The target is the ATP-cone domain of the transcriptional repressor NrdR from Kosmotoga olearia.

Target sequence: IFVVKKGGQRERFDRNKVLNGILKACEKRPVSIEEIENMSSEIEQEVLRSGKAEISSKEIGEMVMEKLKRKDRVAYVRFASVYKEFRDLDH

Starting antibody Fv, numbered sequentially along each chain: VH: QVQLVQSGAEVKKPGSSVKVSCKASGYTFTSGSLSWVRQAPGQGLEYLGYIILRYGVANYNDKFKGRVTITADKSTSTAYMELSSLRSEDTAVYYCARPIKNPGRPYFYVWGQGTMVTVSS VL: DVVMTQSPLSLPVTLGQPASISCRSSQSLLYSDGNILLYWFQQRPGQSPRRLIYKGSNRDSGVPDRFSGSGSGTDFTLKISRVEAEDVGVYYCMQDLTALLTFGQGTKLEIK

Backbone model:
């Protein structure tokens, strides 16, 4: 499965990027190691179930934000602010 | 039958590094986390950090950031902890430990036997 | 960081008598799934720690029923109904609420 980045560049889906984003967002938050791993695993499964050969980095970021929003509001805000800043060069 | 077996005791000089291994057997090594904890003589338990095994991604107690590196080798079911720039106060027994979940079994915690690291001139 | 505070730090007990060890956390250990993320470990002299109690009150397999864990929120207790000679050692509470785990200072149980 490939990730289509801004500008059309393709790279293989890298689950470690998802996990690292969640880890950073959850730093010192009341979110256990087990739950951090679970969120990352669930996103990977959602990507696989999509049946798509390609998925946008925007869609992956939105999946991360949805999981964090349900788990810890501060972690969600942290991720959303960094993610939007990272994306906003085209908007 | 579920075990974490650690490498043997080490004597090190100040300023050097030590790498302790922790080999898992009797269970799945590829998911969950593995933690490293140390205990100076006569003292309590001190958390160093963990690795999330499926991803090979580690995180560390701020006290040890910059000096500790935690890694894993899935092919050998072995985790490693490396501590650099050793000082005499790093003299301790180093343990690996992890929670274990098996289908149909209670959730439990497994500790390695410990590795004594002595730092002396 | 979640601070875990144990009391007493030293606990001399007469054989056959009960013992009680307190652990207080700096924040609630009640997780969003209803679990209490508090654990008790026993470390006998010269040995690795051994888990006794997980998720507040659940005994691990092979742990004698004279050990019990209780408490909620920020205050937790490990009780031994009748202390035996083999119970000598240091007892630690630990939290698993945050990804970076923390331990209490330890309570040394001795036979007086």
């Amino acid at each position: 499965i490939f990730v289509v980045k801004k500008g059309g560049q393709r790279e293989r889906f890298d689950r470690n990027k998802v996990l690292n984003g969640i880890l950073k967002a959850c730093e010192k938050r009341p979110v256990s190691i087990e739950e951090i791993e679970n969120m990352s695993s669930e996103i990977e499964q959602e990507v696989l179930r999509s049946g798509k050969a390609e998925i946008s980095s925007k869609e992956i970021g939105e999946m991360v934000m949805e999981k964090l929003k349900r788990k810890d509001r501060v972690a969600y805000v942290r991720f959303a602010s960094v993610y939007k800043e990272f994306r906003d060069l085209d908007h | 039958q579920v075990q974490l077996v650690q490498s043997g005791a080490e004597v090190k000089k100040p300023g050097s590094s030590v790498k302790v291994s922790c080999k898992a057997s009797g269970y799945t090594f590829t998911s969950g986390s593995l933690s490293w904890v140390r205990q100076a003589p006569g003292q309590g338990l001190e958390y160093l950090g963990y690795i999330i095994l499926r991803y090979g991604v580690a995180n560390y107690n701020d006290k040890f950031k910059g000096r500790v590196t935690i890694t894993a080798d899935k092919s050998t079911s072995t985790a490693y902890m490396e501590l650099s720039s050793l000082r005499s106060e790093d003299t301790a027994v180093y343990y690996c430990a992890r929670p274990i979940k098996n289908p149909g079994r209670p959730y439990f915690y497994v500790w390695g036997q410990g590795t004594m690291v002595t730092v002396s001139s | 960081d979640v601070v875990m505070t144990q009391s007493p730090l030293s606990l001399p007990v007469t054989l056959g008598q009960p013992a009680s060890i307190s652990c207080r956390s700096s924040q609630s250990l009640l997780y969003s799934d209803g679990n209490i993320l508090l654990y008790w470990f026993q470390q006998r002299p010269g040995q690795s720690p051994r888990r006794l109690i997980y998720k507040g009150s659940n005994r691990d397999s092979g742990v004698p029923d004279r050990f019990s864990g209780s408490g909620s929120g920020t205050d937790f207790t490990l009780k031994i109904s009748r202390v035996e000679a083999e119970d000598v050692g240091v007892y630690y509470c630990m939290q698993d609420l945050t990804a970076l785990l923390t331990f209490g200072q330890g309570t040394k149980l001795e036979i007086k």

All structures and binding effects described here are computed predictions, not measurements.

The first design makes heavy-chain Tyr50Trp and Arg54Lys in CDR-H2. Tyr50 rests against target Ile33, while Arg54 forms a salt bridge with target Glu44 and a backbone hydrogen bond to target Arg15. The sequence containing both mutations is predicted to bind more loosely, so the start remains the working design. Trp50 adds target Leu23, and Lys54 keeps the salt bridge without the hydrogen bond. Heavy-chain Ile52 loses target Ile33, suggesting that the larger ring disturbs its neighbours.

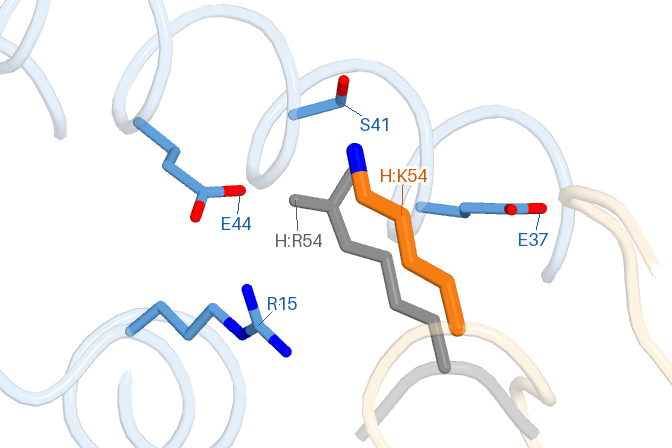
Heavy-chain Arg54Lys, with the old side chain gray, the new one orange, and target Arg15, Glu37, Ser41 and Glu44 blue. Here and below, any dashes link polar atoms that lie close in one sampled model; a bond that most other predictions lack is treated as absent in the text.

Next come heavy-chain Ser31Asp, in CDR-H1, and Ile52Met. Ser31 grazes target Glu37, and Ile52 packs against target Leu19, Ile33 and Glu37. The short version for this pair: likely worse binding, so neither is kept. Methionine additionally reaches target Ile36, but aspartate puts a negative charge beside target Glu37, and that repulsion may outweigh the extra packing.

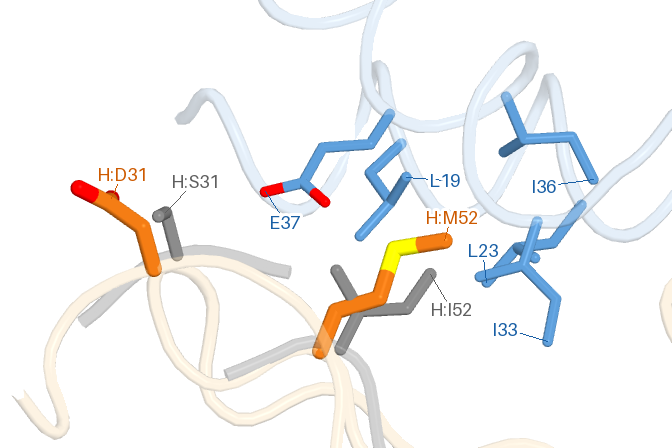
Heavy-chain Ile52Met and Ser31Asp with target Leu19, Ile33, Ile36 and Glu37.

Heavy-chain Ser33Ile and Tyr55His follow. Ser33 touches target Ile33. Tyr55 lies against target Arg15, Asn16, Leu19 and Ser40, hydrogen bonding to Asn16, Ser40 and the Ser41 backbone. The modelled complex holds together far less tightly than the working design's, and the variant is dropped. Its placement is too uncertain to reveal contacts or show which mutation is responsible.

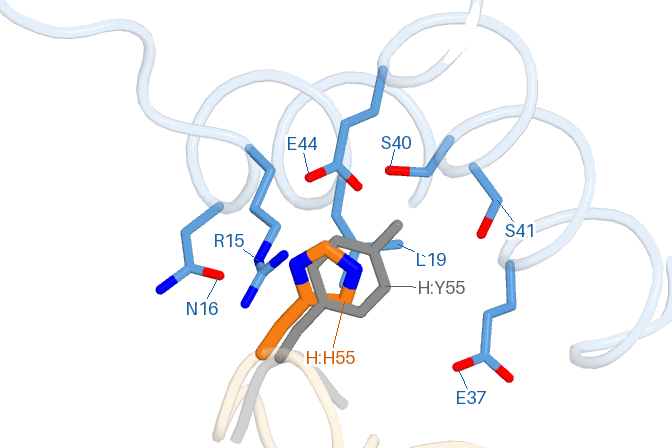
Heavy-chain Tyr55His with target Arg15, Asn16, Leu19 and Ser40.

Heavy-chain Tyr55Leu replaces the same tyrosine, alongside light-chain Tyr31Phe in CDR-L1, where the original ring contacts target Glu35. Judged against the working design, the pair confers diminished predicted binding and is set aside. Leu55 touches target Asn16, Leu19 and Asn20 without hydrogen bonds, while Phe31 meets target Val31, Glu35 and Lys71. Heavy-chain Ile52 trades its usual partners for target Leu23, so losing the tyrosine's bonds may let CDR-H2 slide.

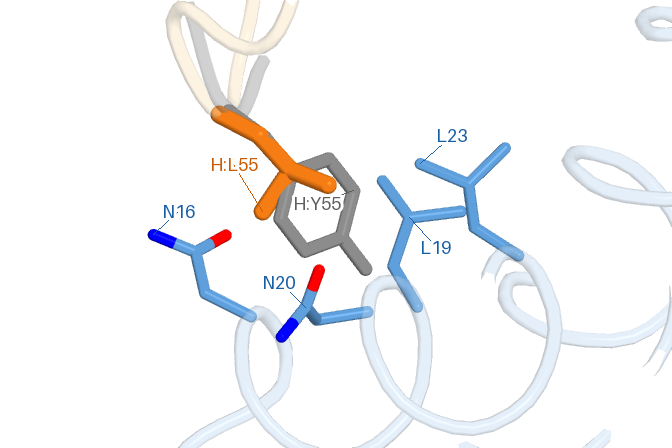
Heavy-chain Tyr55Leu near target Asn16, Leu19, Asn20 and Leu23, with the old binder overlaid on the new pose.

Heavy-chain Ile52Leu and Tyr55Trp alter two residues that share target Leu19. The sequence containing them is predicted to bind more tightly and becomes the working design. Leu52 retains target Leu19 and Ile33. Trp55 covers target Arg15, Leu19, Glu37, Ser40 and Ser41, keeps the backbone bond to Asn16 and adds a hydrogen bond to Glu37. Either leucine's shape or the broader ring could explain the gain.

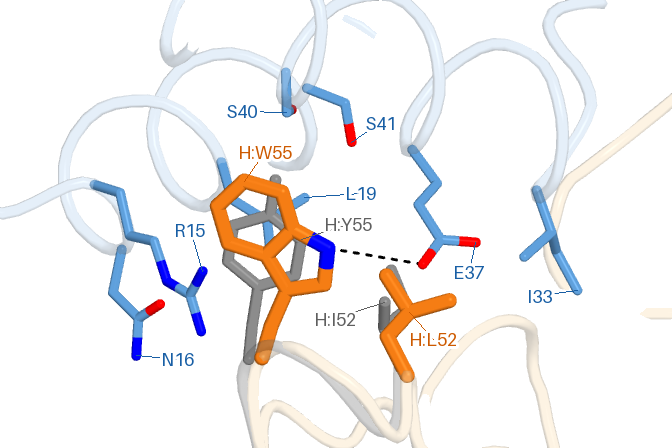
Heavy-chain Tyr55Trp and Ile52Leu with target Arg15, Leu19, Ile33, Glu37 and Ser40.

The next design pairs heavy-chain Gly32Leu with light-chain Tyr31Thr. Gly32 skims target Glu37, while Tyr31 now leans on target Val31 and hydrogen bonds to the target's Ser32 backbone. In short: likely much worse binding, and both are discarded. Leu32 gains no real contact, Thr31 only brushes target Glu35, and heavy-chain Arg54 loses its salt bridge. Threonine is probably too short to replace the ring, and leucine may strain a loop shaped around glycine.

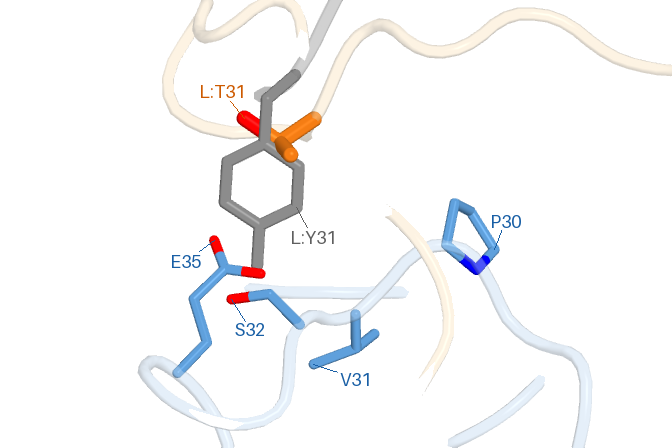
Light-chain Tyr31Thr with target Pro30, Val31, Ser32 and Glu35.

Light-chain Leu97Pro and Ala99Tyr lie in CDR-L3. Leu97 sits against target Pro30 and bonds backbone to backbone with target Val31. Ala99 lightly touches target Val31, Ile33 and Ile36. The resulting complex is predicted to be looser, leaving the working design unchanged. Pro97 moves to target Ile33 and Tyr99 to target Glu27. The backbone bond disappears, plausibly because proline restricts the loop and lacks an amide hydrogen, or because tyrosine displaces it.

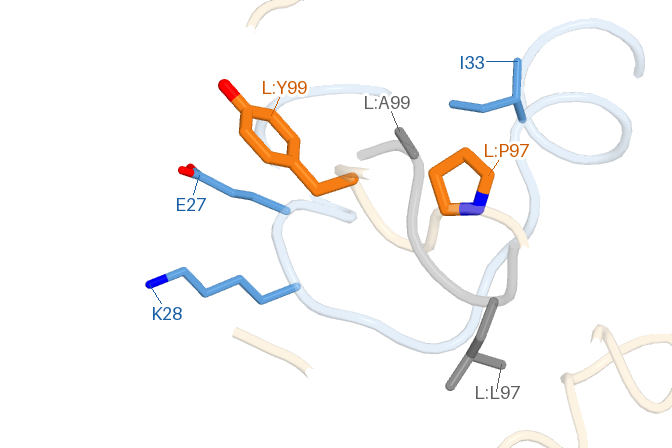
Light-chain Leu97Pro and Ala99Tyr near target Glu27, Lys28 and Ile33, with the old binder overlaid on the new pose.

Heavy-chain Leu52Ile alone restores the original residue where leucine contacts target Leu19 and Ile33. Judged against the working design, it confers greatly diminished binding in the prediction, so leucine stays. Isoleucine keeps both partners and adds target Glu37, but heavy-chain Arg54 loses hydrogen bonds to target Arg15 and Ser41, and Trp55 loses its bond to target Glu37. Branching next to the backbone may position the rest of the loop less well.

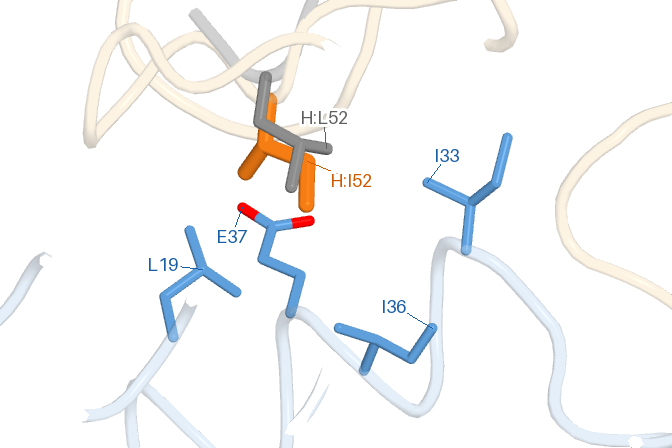
Heavy-chain Leu52Ile with target Leu19, Ile33, Ile36 and Glu37.

Heavy-chain Trp55Tyr is the other reversion, replacing the ring that spans target Arg15 and Ser41 and hydrogen bonds to target Glu37. The sequence containing it is predicted to bind slightly more tightly and becomes the working design. Tyrosine recovers its packing with target Asn16 and its hydrogen bond to target Ser40, which may explain the edge. Only heavy-chain Ile52Leu now differs from the start, so leucine earns the credit for the earlier gain.

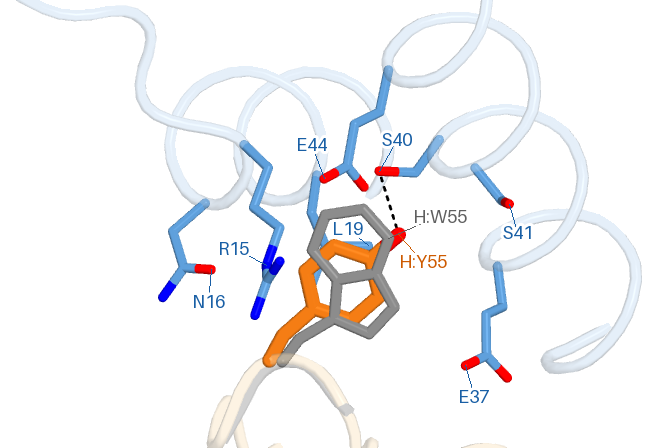
Heavy-chain Trp55Tyr with target Arg15, Asn16, Leu19, Glu37 and Ser40.

Heavy-chain Val57Tyr and Tyr107Arg change a CDR-H2 residue resting on target Leu19 and a CDR-H3 residue grazing target Glu34. The short version: likely worse binding, and neither is carried forward. Tyr57 adds target Leu23 and Arg107 meets target Ile33, while heavy-chain Arg54 loses its backbone bond to target Arg15. A charge against hydrophobic Ile33 may be costly, as may extra bulk in CDR-H2.

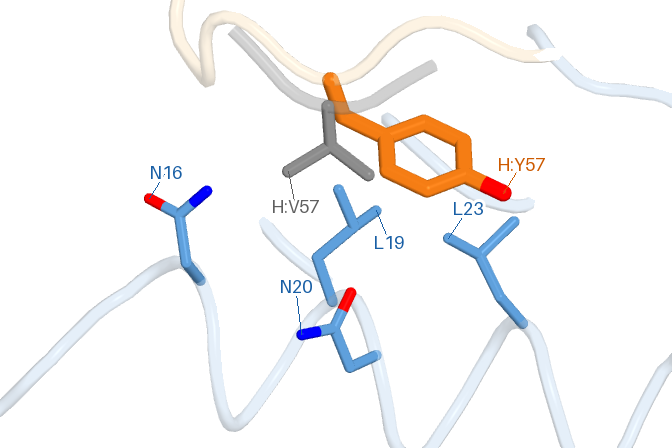
Heavy-chain Val57Tyr with target Asn16, Leu19, Asn20 and Leu23.

Heavy-chain Ser33Ile returns with Val57Ser. Ser33 now only skirts target Ile33 and Glu37, and Val57 covers target Leu19. The variant is predicted to form a far looser complex than the working design and is dropped. No reliable placement emerges, so contacts cannot explain the loss. Both designs carrying Ser33Ile behave this way, which casts suspicion on it without isolating it.

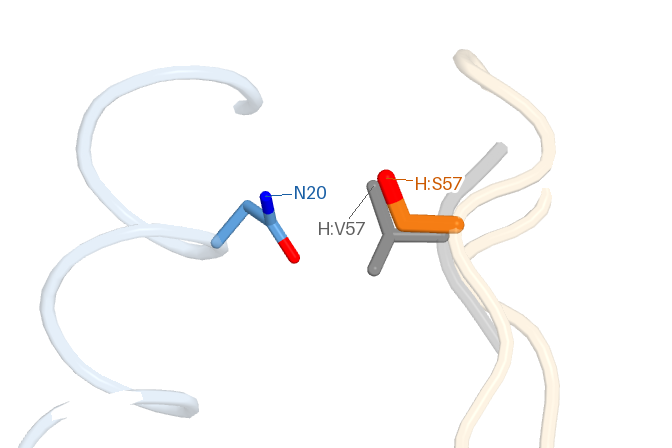
Heavy-chain Val57Ser near target Asn20, with the old binder overlaid on the new pose.

Heavy-chain Ser31Tyr and light-chain Thr98Lys enlarge two marginal residues, Ser31 near target Glu37 and Thr98 near target Arg29, Pro30 and Val31. Against the working design, they confer sharply diminished predicted binding and are rejected. Tyr31 gains nothing. Lys98 lies along target Lys28, Arg29 and Pro30 and hydrogen bonds to the Lys28 backbone. These added contacts do not explain the loss, though bringing lysine to an already positive loop might.

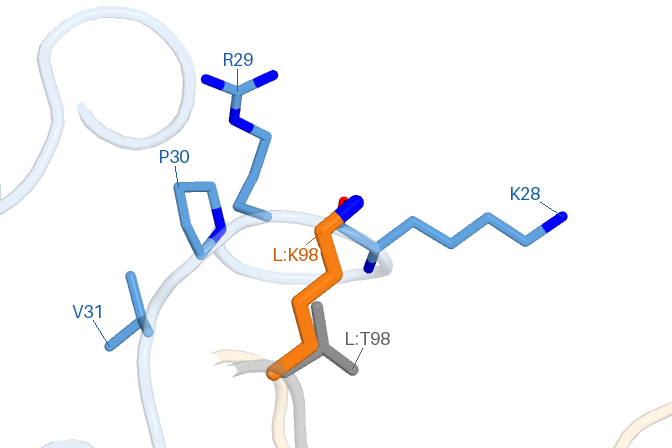
Light-chain Thr98Lys with target Lys28, Arg29, Pro30 and Val31.

Light-chain Thr98Ile changes that same threonine, together with heavy-chain Lys101Ser, whose lysine forms a salt bridge from CDR-H3 to target Glu34. The sequence containing both is expected to bind more loosely and is not kept. Ile98 reaches target Lys28, but Ser101 hardly meets Glu34. The new packing may be too little to repay the lost charge pair.

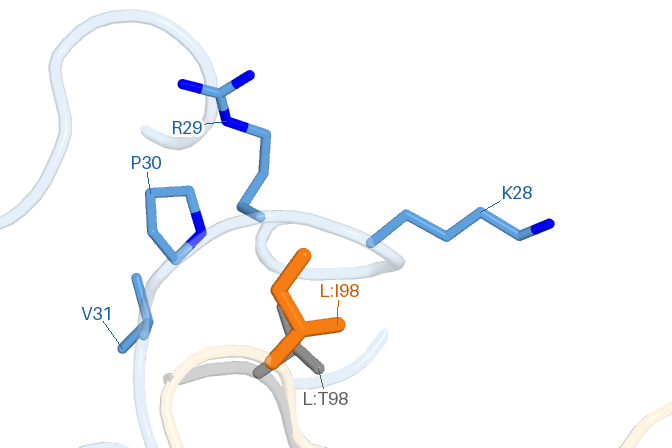
Light-chain Thr98Ile with target Lys28, Arg29, Pro30 and Val31.

Heavy-chain Val57Gln and light-chain Ala99Tyr revisit the valine on target Leu19 and the alanine near target Val31, Ile33 and Ile36. In brief: likely much worse binding, so the working design stands. Gln57 touches target Leu19 and Leu23, and Tyr99 meets target Ile33. Heavy-chain Arg54 loses its backbone bond and Tyr55 its packing with target Ser40. A polar amide may suit the leucines poorly, and the added ring may shift the binder.

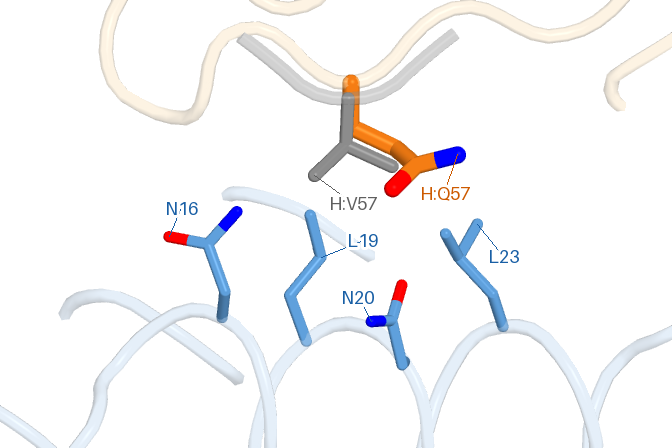
Heavy-chain Val57Gln with target Asn16, Leu19, Asn20 and Leu23.

Heavy-chain Arg54Lys reappears with Arg105Ser. Arg54 engages target Arg15 and Glu44, whereas Arg105, in CDR-H3, has no lasting partner. The modelled complex is about as tight as the working design's, and both arginines stay. Lys54 reproduces the old contacts, suggesting that either positive residue can serve, and Ser105 remains unengaged. Elsewhere, heavy-chain Lys101 loses its salt bridge while heavy-chain Lys65 gains one with target Glu27.

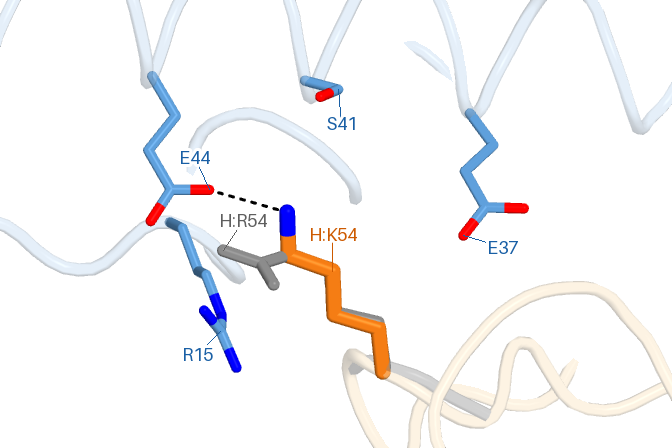
Heavy-chain Arg54Lys with target Arg15, Glu37, Ser41 and Glu44.

Light-chain Ala99His is a single mutation of the alanine bordering target Val31, Ile33 and Ile36. Judged against the working design, it confers diminished computed binding, so alanine remains. Histidine presses against target Ile33 and Ile36, but heavy-chain Leu52 and Tyr55 lose target Glu37, and heavy-chain Lys101 loses its bridge to target Glu34. As both Ala99Tyr designs also suggest, bulk here seems to disturb contacts elsewhere.

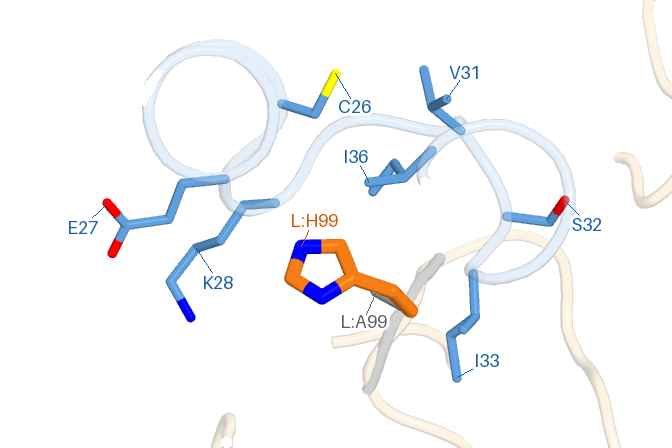
Light-chain Ala99His with target Val31, Ser32, Ile33 and Ile36.

Heavy-chain Leu52Phe comes with light-chain Leu97Val. Leu52 currently contacts target Leu19 and Glu37, while Leu97 holds target Pro30 and the Val31 backbone. The sequence containing both is predicted to bind slightly more tightly and becomes the working design. Phe52 spreads across target Leu19, Leu23, Ile33, Ile36 and Glu37. Val97 keeps leucine's contacts and adds a backbone bond with target Ser32. Fuller coverage of the hydrophobic patch is a plausible reason, though either mutation could contribute.

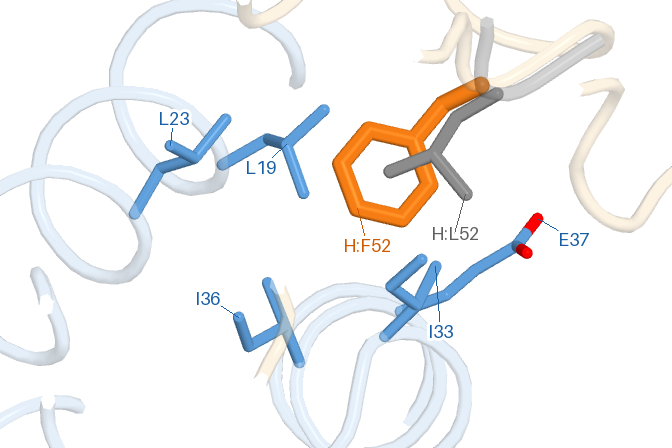
Heavy-chain Leu52Phe with target Leu19, Leu23, Ile33, Ile36 and Glu37.

Light-chain Val97Leu and Ala99Ser change the valine lying along target Pro30 to Ser32 and the alanine skimming target Val31, Ile33 and Ile36. The short version: likely no change in binding, and the working design is retained. Both new residues repeat their predecessors' contacts. This suggests that serine is small enough to fit, and points tentatively to heavy-chain Phe52 as the source of the preceding gain.

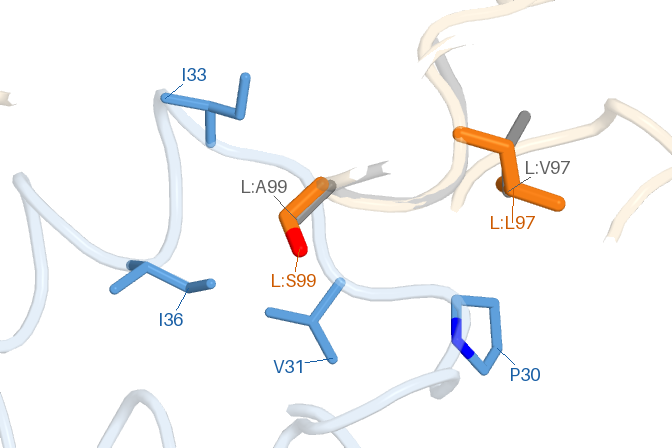
Light-chain Val97Leu and Ala99Ser with target Pro30, Val31, Ile33 and Ile36.

Light-chain Leu101His replaces a CDR-L3 residue at the fringe of target Ile33. The complex is predicted to be about as tight as the working design's, so leucine stays. Histidine settles against Ile33, and light-chain Ala99 gains a backbone bond with target Val31 while light-chain Val97 loses one with target Ser32. These changes may simply cancel.

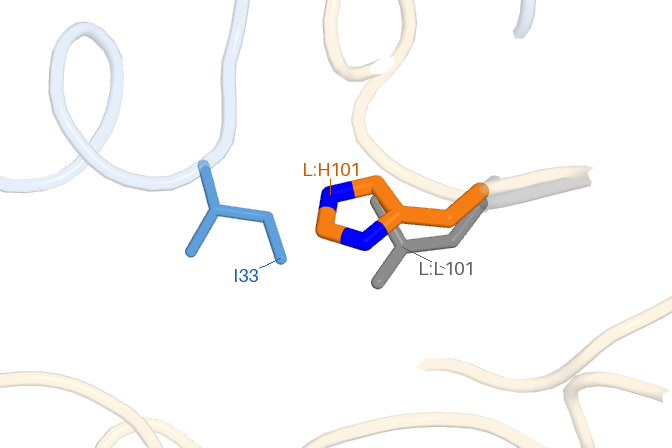
Light-chain Leu101His with target Ile33.

The best design overall carries heavy-chain Ile52Phe and light-chain Leu97Val. It is predicted to bind far better than the start, and its interface is modelled with confidence.

Final sequence: VH: QVQLVQSGAEVKKPGSSVKVSCKASGYTFTSGSLSWVRQAPGQGLEYLGYIFLRYGVANYNDKFKGRVTITADKSTSTAYMELSSLRSEDTAVYYCARPIKNPGRPYFYVWGQGTMVTVSS VL: DVVMTQSPLSLPVTLGQPASISCRSSQSLLYSDGNILLYWFQQRPGQSPRRLIYKGSNRDSGVPDRFSGSGSGTDFTLKISRVEAEDVGVYYCMQDVTALLTFGQGTKLEIK

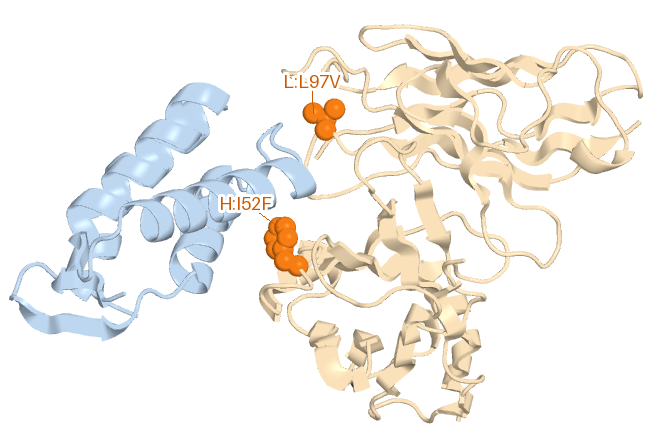
The whole final complex, with the target pale blue, the binder pale orange, and the side chains of heavy-chain Ile52Phe and light-chain Leu97Val as orange spheres.

The predictions favor a binder that covers the target's hydrophobic helical patch of Leu19, Leu23, Ile33 and Ile36 from heavy-chain position 52. Leucine does better there than isoleucine, and phenylalanine may be slightly better again. Beside it, they favor heavy-chain Tyr55, which combines broad packing with a hydrogen bond to target Ser40, with tryptophan close behind. A compact hydrophobic residue appears to suit heavy-chain position 57. Arginine or lysine at heavy-chain position 54 pairs with target Glu44, and heavy-chain Lys101 pairs with target Glu34.

Along the target's Pro30 to Ser32 loop, the favored designs keep light-chain Tyr31, valine or leucine with intact backbone bonds at light-chain position 97, and a small residue at light-chain position 99.

Bulk at that last position is best avoided. The other warnings come from paired mutations and are less certain: larger residues at heavy-chain positions 31 to 33, leucine or histidine at heavy-chain position 55, proline at light-chain position 97, and like charges beside target Glu37 or Lys28 and Arg29. Extra contacts from one side chain seldom improve predicted binding when its neighbours lose theirs.